# Fitting a nanobody to a pomegranate protease inhibitor

A site that combines a helix, an exposed strand and loops poses several chemical problems at once. Its nonpolar side chains need covering, its backbone groups need hydrogen-bond partners when water is displaced, and its charges must be paired or left solvated. The HPI-like protease inhibitor of Punica granatum presented such a site to a nanobody.

Target sequence: MASIDNPGKSSWPELVGKNGGVAAATIIRENPNVFVEIIPPSVTMITSDYGFNRVRVFVDDCCVVTRVPTIG

Starting nanobody: EVQLVESGGGLVQPGGSLRLSCAASGRQFFIFSMAWYRQAPGKGRELVAGIISESLIRYADSVKGRFTISRDNAKNTLYLQMNSLRPEDTAVYYCAAVSPGTYFTRDFLESDMSYWGQGTLVTVSS

The predicted pose of the binder on its target:
């Protein structure tokens, strides 16, 4: 996978169904201005705020991405 | 709930090599951001290398071309291959990881690390 910076990118629909670690690495490679938070099913409490440079990556028990990762 | 245990440290001559290992146990399944830090006597702890998953890698300038970080997800083990060792590489080397539900970036900031091993001593001396 080529390392291409895209600091304006805010959404990664193509990562649904991929491994969470691959997704996190891809997100950070493509937008180096964001920080990533992995949300497995065991994390039941998250804030409802909006994070301008935050990308939450929701994964299932198999570490598969279940929602479109987006800035927020 | 995640435990990190380093191994592979020891005494080596300048120009020699060592391979450090960090075994992760407990609830490590969702740990994707890991790093090696080192602390020389009387100095602050500094990043050596960091890895996200198996592919997004950063090295400190002082170790580029000599050290290789890698991770074996099947064994939940982080590695640091250290070649062309110099006396200034003498330090306690620590494995660190970010817990799920906390933030990480490509900068591998010490303040973002939630889990730390106890360290393994590397001494480079003739």
């Amino acid at each position: 996978m080529a390392s291409i910076d895209n600091p304006g990118k805010s959404s990664w629909p193509e990562l649904v169904g991929k491994n969470g670690g691959v997704a996190a690495a891809t997100i950070i490679r493509e937008n180096p201005n964001v920080f990533v938070e992995i949300i497995p099913p065991s994390v039941t409490m998250i804030t409802s705020d909006y994070g301008f440079n935050r990308v939450r990556v929701f994964v299932d028990d198999c570490c598969v991405v279940t929602r479109v990762p987006t800035i927020g | 709930e995640v435990q990190l245990v380093e191994s592979g440290g020891g005494l080596v001559q300048p120009g020699g090599s060592l391979r450090l290992s960090c075994a992760a146990s407990g609830r490590q399944f969702f740990i994707f951001s890991m790093a090696w830090y080192r602390q020389a006597p009387g100095k602050g702890r500094e990043l050596v290398a960091g890895i996200i998953s198996e592919s997004l890698i950063r090295y400190a300038d002082s170790v580029k071309g000599r050290f290789t970080i890698s991770r074996d997800n099947a064994k939940n083990t982080l590695y640091l291959q250290m070649n062309s060792l110099r006396p200034e590489d003498t330090a306690v080397y620590y494995c660190a990881a970010v817990s799920p539900g906390t933030y990480f970036t490509r900068d591998f900031l010490e303040s973002d690390m939630s889990y730390w091993g106890q360290g393994t001593l590397v001494t480079v001396s003739s």

All structures and binding changes here were computed by a model, and none was measured. Each mutant was compared with the parent, meaning the best design up to that point. Replacements were always in the nanobody, and numbering runs sequentially along each chain rather than by an antibody scheme.

## 1. Phe29Ser + Phe30Ser

Phe29Ser + Phe30Ser was predicted to diminish binding. In the parent's CDR1, Phe29 lay against the target's Cys62 and Cys63, while Phe30 covered its Pro40, Val59 and Cys63. The mutant could not be placed reliably, but two small polar serines would probably leave much of that nonpolar surface uncovered.

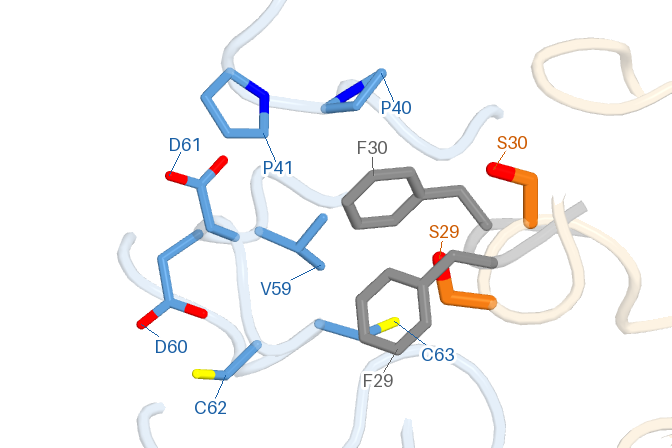
Phe29Ser + Phe30Ser is shown with old side chains in gray, new ones in orange, and target residues, including Pro40, Val59, Cys62 and Cys63, in blue. Each close-up shows one of several predicted models, with close polar atoms joined by dashes; the text follows the consensus of the predictions, so the two can differ.

## 2. Phe32Leu

Phe32Leu made the nanobody less likely to bind, by the model. The CDR1 ring had rested on the target's Gly20, Gly21, Ile38 and Cys63. Glycines expose backbone that a flat ring may cover better than branched leucine, although no dependable mutant structure confirmed this.

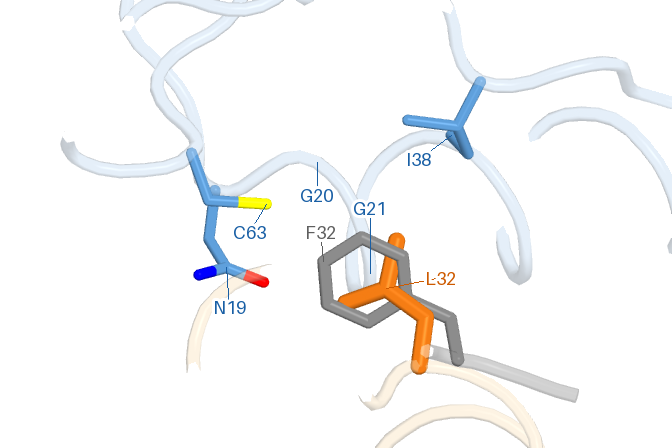
Phe32Leu beside target residues Gly20, Gly21, Ile38 and Cys63.

## 3. Phe30Val + Leu56Gly

Phe30Val + Leu56Gly was expected to hurt badly. Phe30 had covered the patch around the target's Val59, and Leu56 in CDR2 had met Ala25, Ile28 and Arg29 on its helix. The mutant's position was uncertain; stripping nonpolar bulk from two loops at once was a plausible cause.

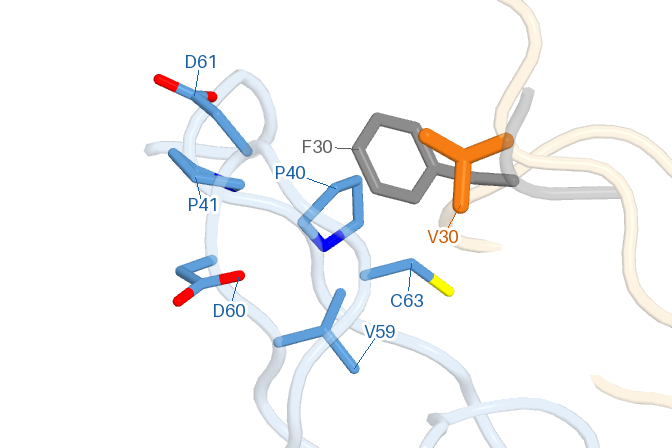
Phe30Val near target residues Pro40, Val59 and Cys63.

## 4. Thr105Asn

Thr105Asn was predicted to boost binding and was carried forward. This CDR3 position leaned on the target's Phe35 both before and after an amide replaced the branched, hydroxyl-bearing side chain. The gain belonged to this single replacement, but the contacts did not explain it.

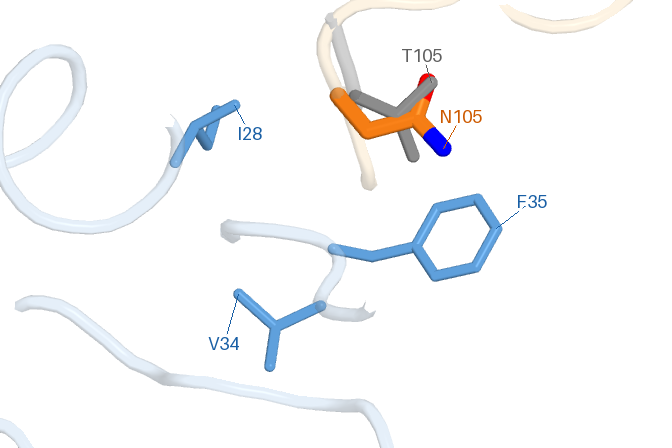
Thr105Asn alongside the target's Val34 and Phe35.

## 5. Thr102Arg + Arg106Trp

With Thr102Arg + Arg106Trp, predicted affinity decreased sharply. In CDR3, Thr102 had only grazed the target's Val36 and Glu37, whereas Arg106 had lain against its Ile28 and Pro32. No trustworthy complex emerged, and either bulky newcomer might have been hard to accommodate.

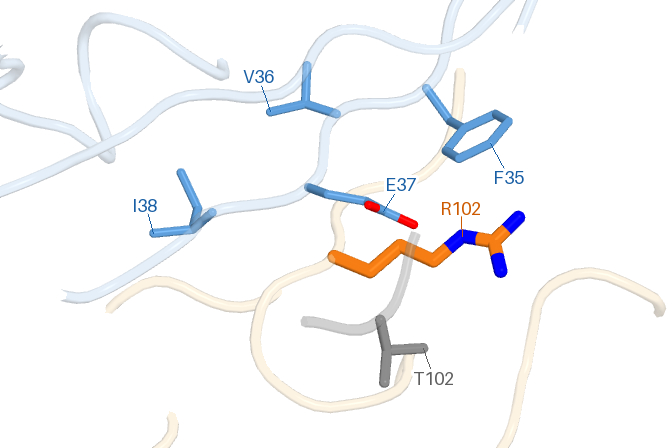
Thr102Arg by the target strand from Phe35 to Ile38.

## 6. Gly101Trp + Phe104Val

Gly101Trp + Phe104Val was predicted to destabilize the complex severely. Gly101 and Phe104 had formed backbone-to-backbone hydrogen bonds with the target's Ile38 and Val36, respectively, pairing CDR3 with the strand. Phe104 had also nestled among the target's Ala24, Ile28, Val36 and Ile38. The model found no convincing arrangement for the mutant. Tryptophan may have obstructed the pairing, and valine may have underfilled the hydrophobic patch.

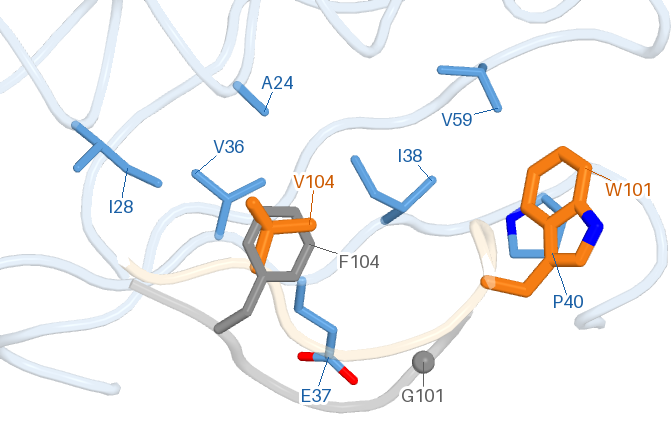
Gly101Trp + Phe104Val with target residues Ala24, Ile28, Val36 and Ile38.

## 7. Phe29Lys + Asp112Glu

With Phe29Lys + Asp112Glu, predicted affinity increased, and this mutant became the parent. Lys29 gave up the ring's contact with the target's Cys62, kept Cys63, and hydrogen-bonded to the backbone of its Asp61. Lysine may suit this loop because it offers both a nonpolar stem and a donor at its tip.

Glu112 brushed the target's Phe35, where Asp112 had made no lasting contact, and Phe30 gained the target's Pro41. Neither replacement could be credited alone.

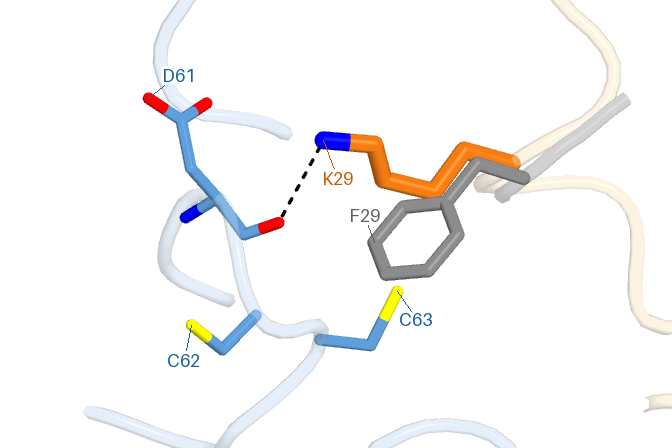
Phe29Lys at the target's Asp61, Cys62 and Cys63.

## 8. Phe32Lys + Tyr103Glu

Phe32Lys + Tyr103Glu was far less likely to bind, by the model. Phe32 had covered the target's Gly20, Gly21, Ile38 and Cys63. Tyr103 in CDR3 had lain across the target's Phe35, Glu37 and Arg54, hydrogen-bonding to the last. A charge on the nonpolar patch under Phe32 could be costly, but the mutant's placement was unresolved and the two effects were not separated.

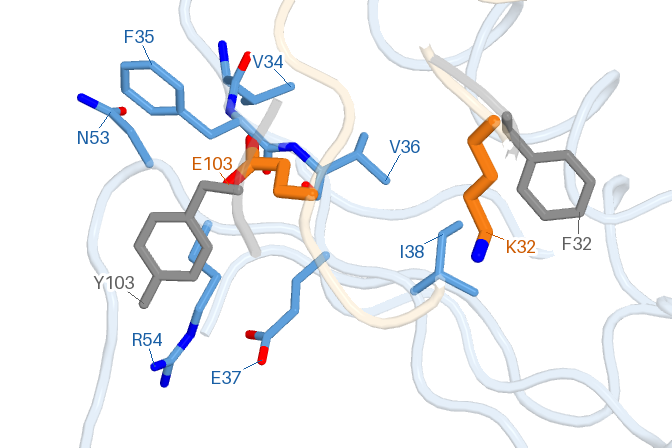
Phe32Lys + Tyr103Glu laid onto the parent's pose, near target residues Phe35, Glu37, Ile38 and Arg54.

## 9. Lys29Phe + Asp107Asn

Lys29Phe + Asp107Asn was expected to hurt. The restored Phe29 lost the hydrogen bond to the target's Asp61 and scarcely reached its Cys63, while Phe30 traded the target's Pro41 for Asp61. Binder position 107 made no persistent contact in either form. This supported lysine at position 29, although a second replacement again clouded the comparison.

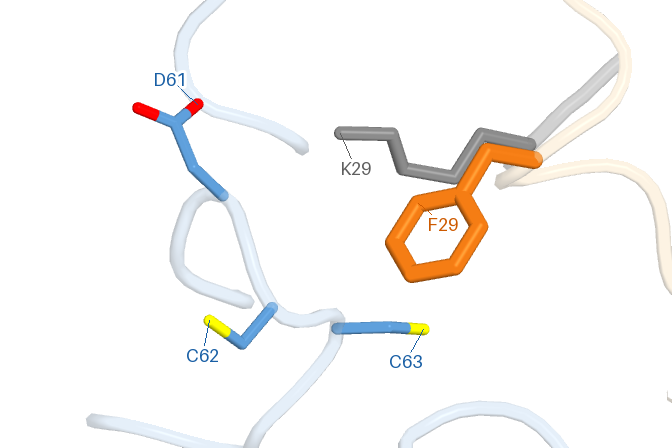
Lys29Phe next to target residues Asp61, Cys62 and Cys63.

## 10. Ile52Phe + Thr102Asn

Ile52Phe + Thr102Asn was predicted to diminish binding greatly. In CDR2, Phe52 added the target's Ala24 to the existing Ala25 contact, and Asn102 stayed as peripheral as threonine. In CDR1, however, Lys29 lost the target's Cys63, Phe32 lost its Gly20, and Phe30 exchanged its Pro41 for Asp61. A larger residue against the helix may have nudged the nanobody out of register.

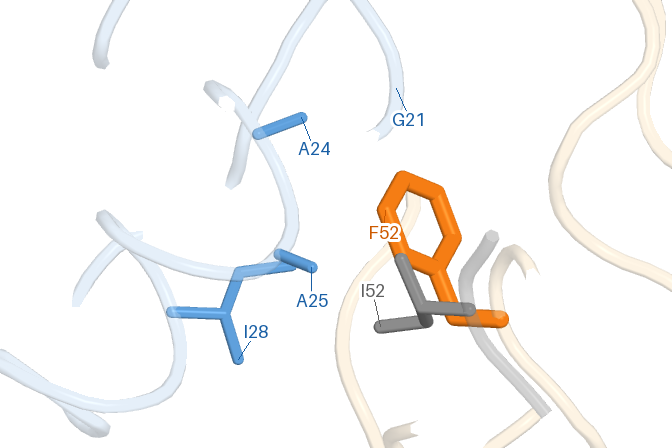
Ile52Phe facing the target's Gly21, Ala24, Ala25 and Ile28.

## 11. Ser99Ala + Tyr103Glu

Ser99Ala + Tyr103Glu was predicted to stabilize the complex, and both replacements entered the parent. CDR3 position 99 had no steady partner on the target before or after. Glu103 still lay against the target's Phe35, Glu37 and Arg54, but lost the Arg54 hydrogen bond and brought a like charge near Glu37. Phe30 switched from the target's Pro41 to Asp61.

These contacts did not account for the gain. Alanine might have favored a useful loop shape, but it was never tested alone.

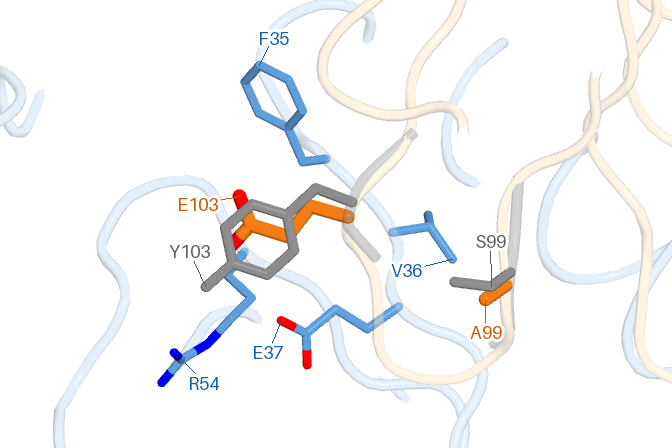
Ser99Ala + Tyr103Glu with target residues Phe35, Glu37 and Arg54.

## 12. Gly101Arg + Arg106Tyr

Gly101Arg + Arg106Tyr brought a large decrease in predicted affinity. In the parent, Gly101 bonded to the backbone of the target's Ile38, and Arg106 touched its Ile28. The mutant had no well-defined binding geometry. A side chain at position 101 may have crowded the paired backbones, though tyrosine could also have contributed.

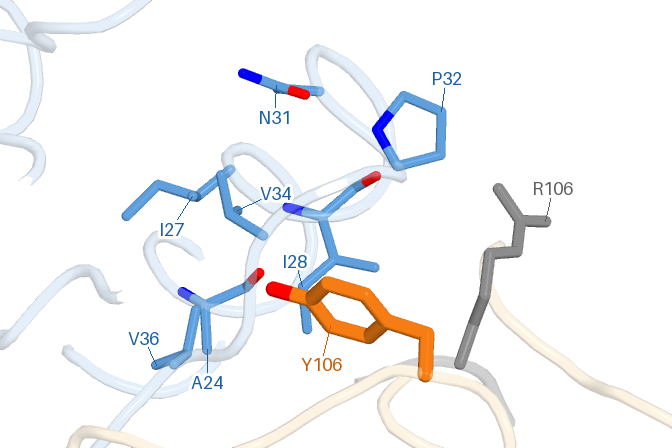
Arg106Tyr overlaid on the parent's pose, near target residues Ile28, Pro32 and Val34.

## 13. Ser53Tyr + Ser55Leu

Ser53Tyr + Ser55Leu left predicted binding about the same, so the parent stayed. In CDR2, Tyr53 extended a contact with the target's Gly21 to its Asn19 and Val22. Leu55 settled on the target's Val22 and Ala25, whereas serine had skimmed Ala25 and Arg29. Meanwhile, Glu103 lost the target's Arg54. Covering more of the helix brought no evident net benefit.

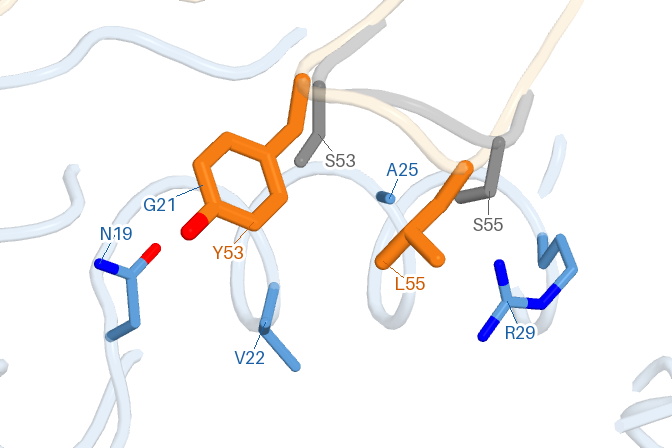
Ser53Tyr + Ser55Leu along target residues Asn19, Gly21, Val22, Ala25 and Arg29.

## 14. Ser55Asp + Leu56Val

Ser55Asp + Leu56Val was expected neither to help nor to hurt, and was not kept. Asp55 formed a salt bridge with the target's Arg29. The shorter Val56 held the target's Ala25 but lost Ile28 and Arg29, and Ser53 lost the target's Gly21. The new charge pair may have offset the poorer packing.

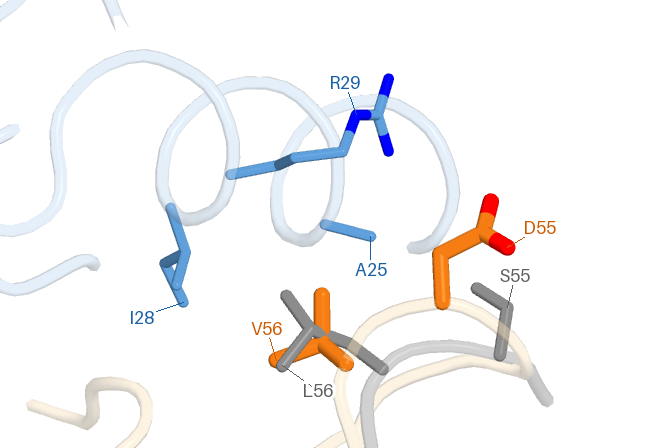
Ser55Asp + Leu56Val beside the target's Ala25, Ile28 and Arg29.

## 15. Gly101Ile

Gly101Ile was predicted to destabilize the complex strongly, and the mutant could not be positioned with confidence. This replacement isolated the glycine that had bonded to the backbone of the target's Ile38. As with tryptophan and arginine, isoleucine probably either lacked room or disfavored the backbone shape needed for pairing.

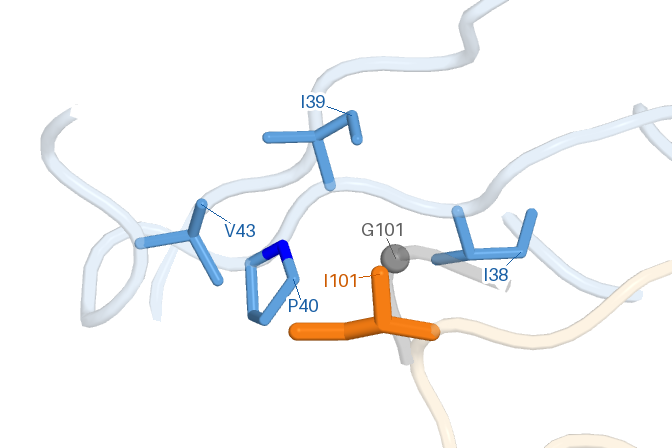
Gly101Ile near target residues Ile38, Ile39, Pro40 and Val43.

## 16. Ser53Ala + Asn105Ser

Ser53Ala + Asn105Ser was about as likely to bind as the parent, by the model, and was set aside. Ala53 still met the target's Gly21, and Ser105 its Phe35. Neither the hydroxyl at binder position 53 nor the amide at 105 appeared essential.

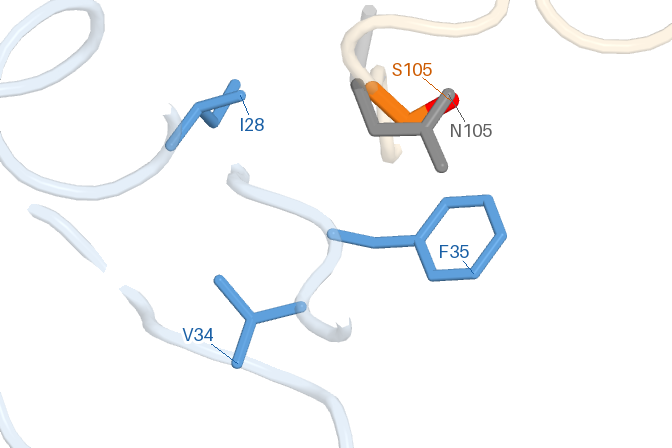
Asn105Ser with the target's Ile28, Val34 and Phe35.

## 17. Glu103His

After Glu103His, predicted affinity was essentially unchanged, and the parent retained glutamate. Histidine kept contact with the target's Phe35 and Glu37 and removed the like-charge pairing, but no longer reached its Arg54. Either these effects cancelled or charge mattered little here.

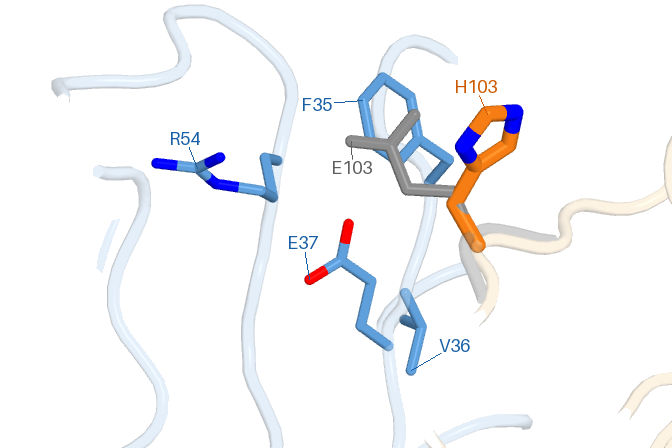
Glu103His opposite target residues Phe35, Glu37 and Arg54.

## 18. Pro100Leu + Asn105Trp

Pro100Leu + Asn105Trp was expected to hurt substantially. Leu100 added the target's Ile38 to the proline's contact with Pro40, and Trp105 reached the target's Val34 as well as Phe35. Yet Leu56 lost the target's Ala25, and Glu103 lost its Glu37 and Arg54. Extra bulk, or the loss of proline's rigidity, may have distorted CDR3.

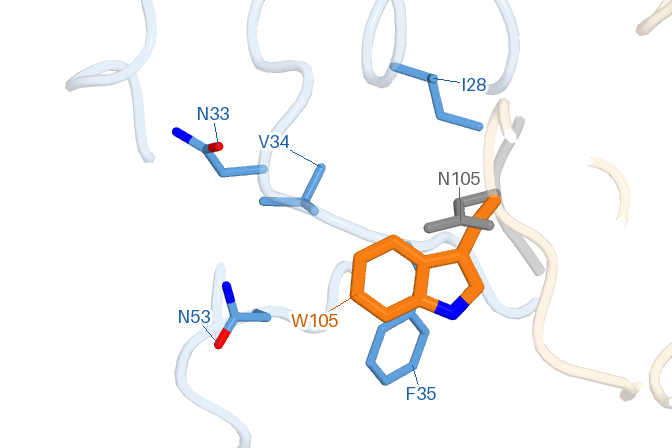
Asn105Trp among target residues Asn33, Val34 and Phe35.

## What the predictions favored

The best design was mutant 11, carrying Phe29Lys + Ser99Ala + Tyr103Glu + Thr105Asn + Asp112Glu. By the model, it was far more likely to bind than the starting nanobody.

Final sequence: EVQLVESGGGLVQPGGSLRLSCAASGRQKFIFSMAWYRQAPGKGRELVAGIISESLIRYADSVKGRFTISRDNAKNTLYLQMNSLRPEDTAVYYCAAVAPGTEFNRDFLESEMSYWGQGTLVTVSS

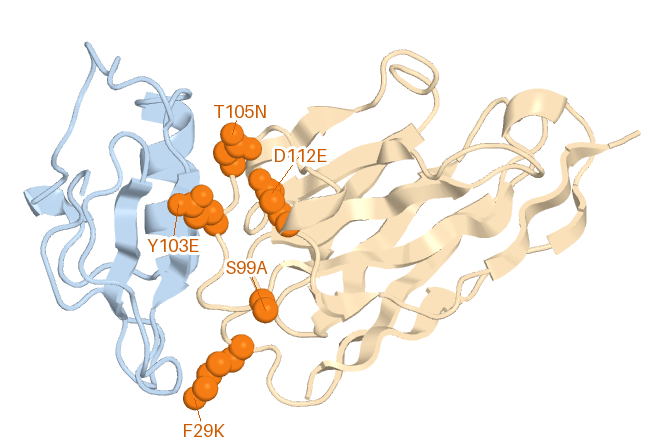
The whole final complex, with the target pale blue, the binder pale orange, and side chains that differ from the start as orange spheres.

The predictions favored a CDR3 paired with the target's strand, with glycine at binder position 101 and phenylalanine at 104 reaching between strand and helix. Around this core, they favored the binder's aromatic Phe30 and Phe32 over largely nonpolar surface, with aliphatic Ile52 and Leu56 against the helix. Of these, only Gly101 and Phe32 were tested singly.

At the edges, the model preferred asparagine to threonine at binder position 105 and appeared to accept serine. It also seemed to favor Lys29, a hydrogen-bond donor for the target's Asp61 backbone. Binder positions 53, 55 and 103 tolerated varied chemistry, while the contributions of Ala99 and Glu112 remained unresolved.

The changes to avoid, by these predictions, were a large side chain at binder position 101, removal of the core aromatic rings and, on the evidence of double mutants, added bulk at 52, 100, 105 or 106. New local contacts brought no predicted advantage in the bulkier mutants that gave up established ones elsewhere.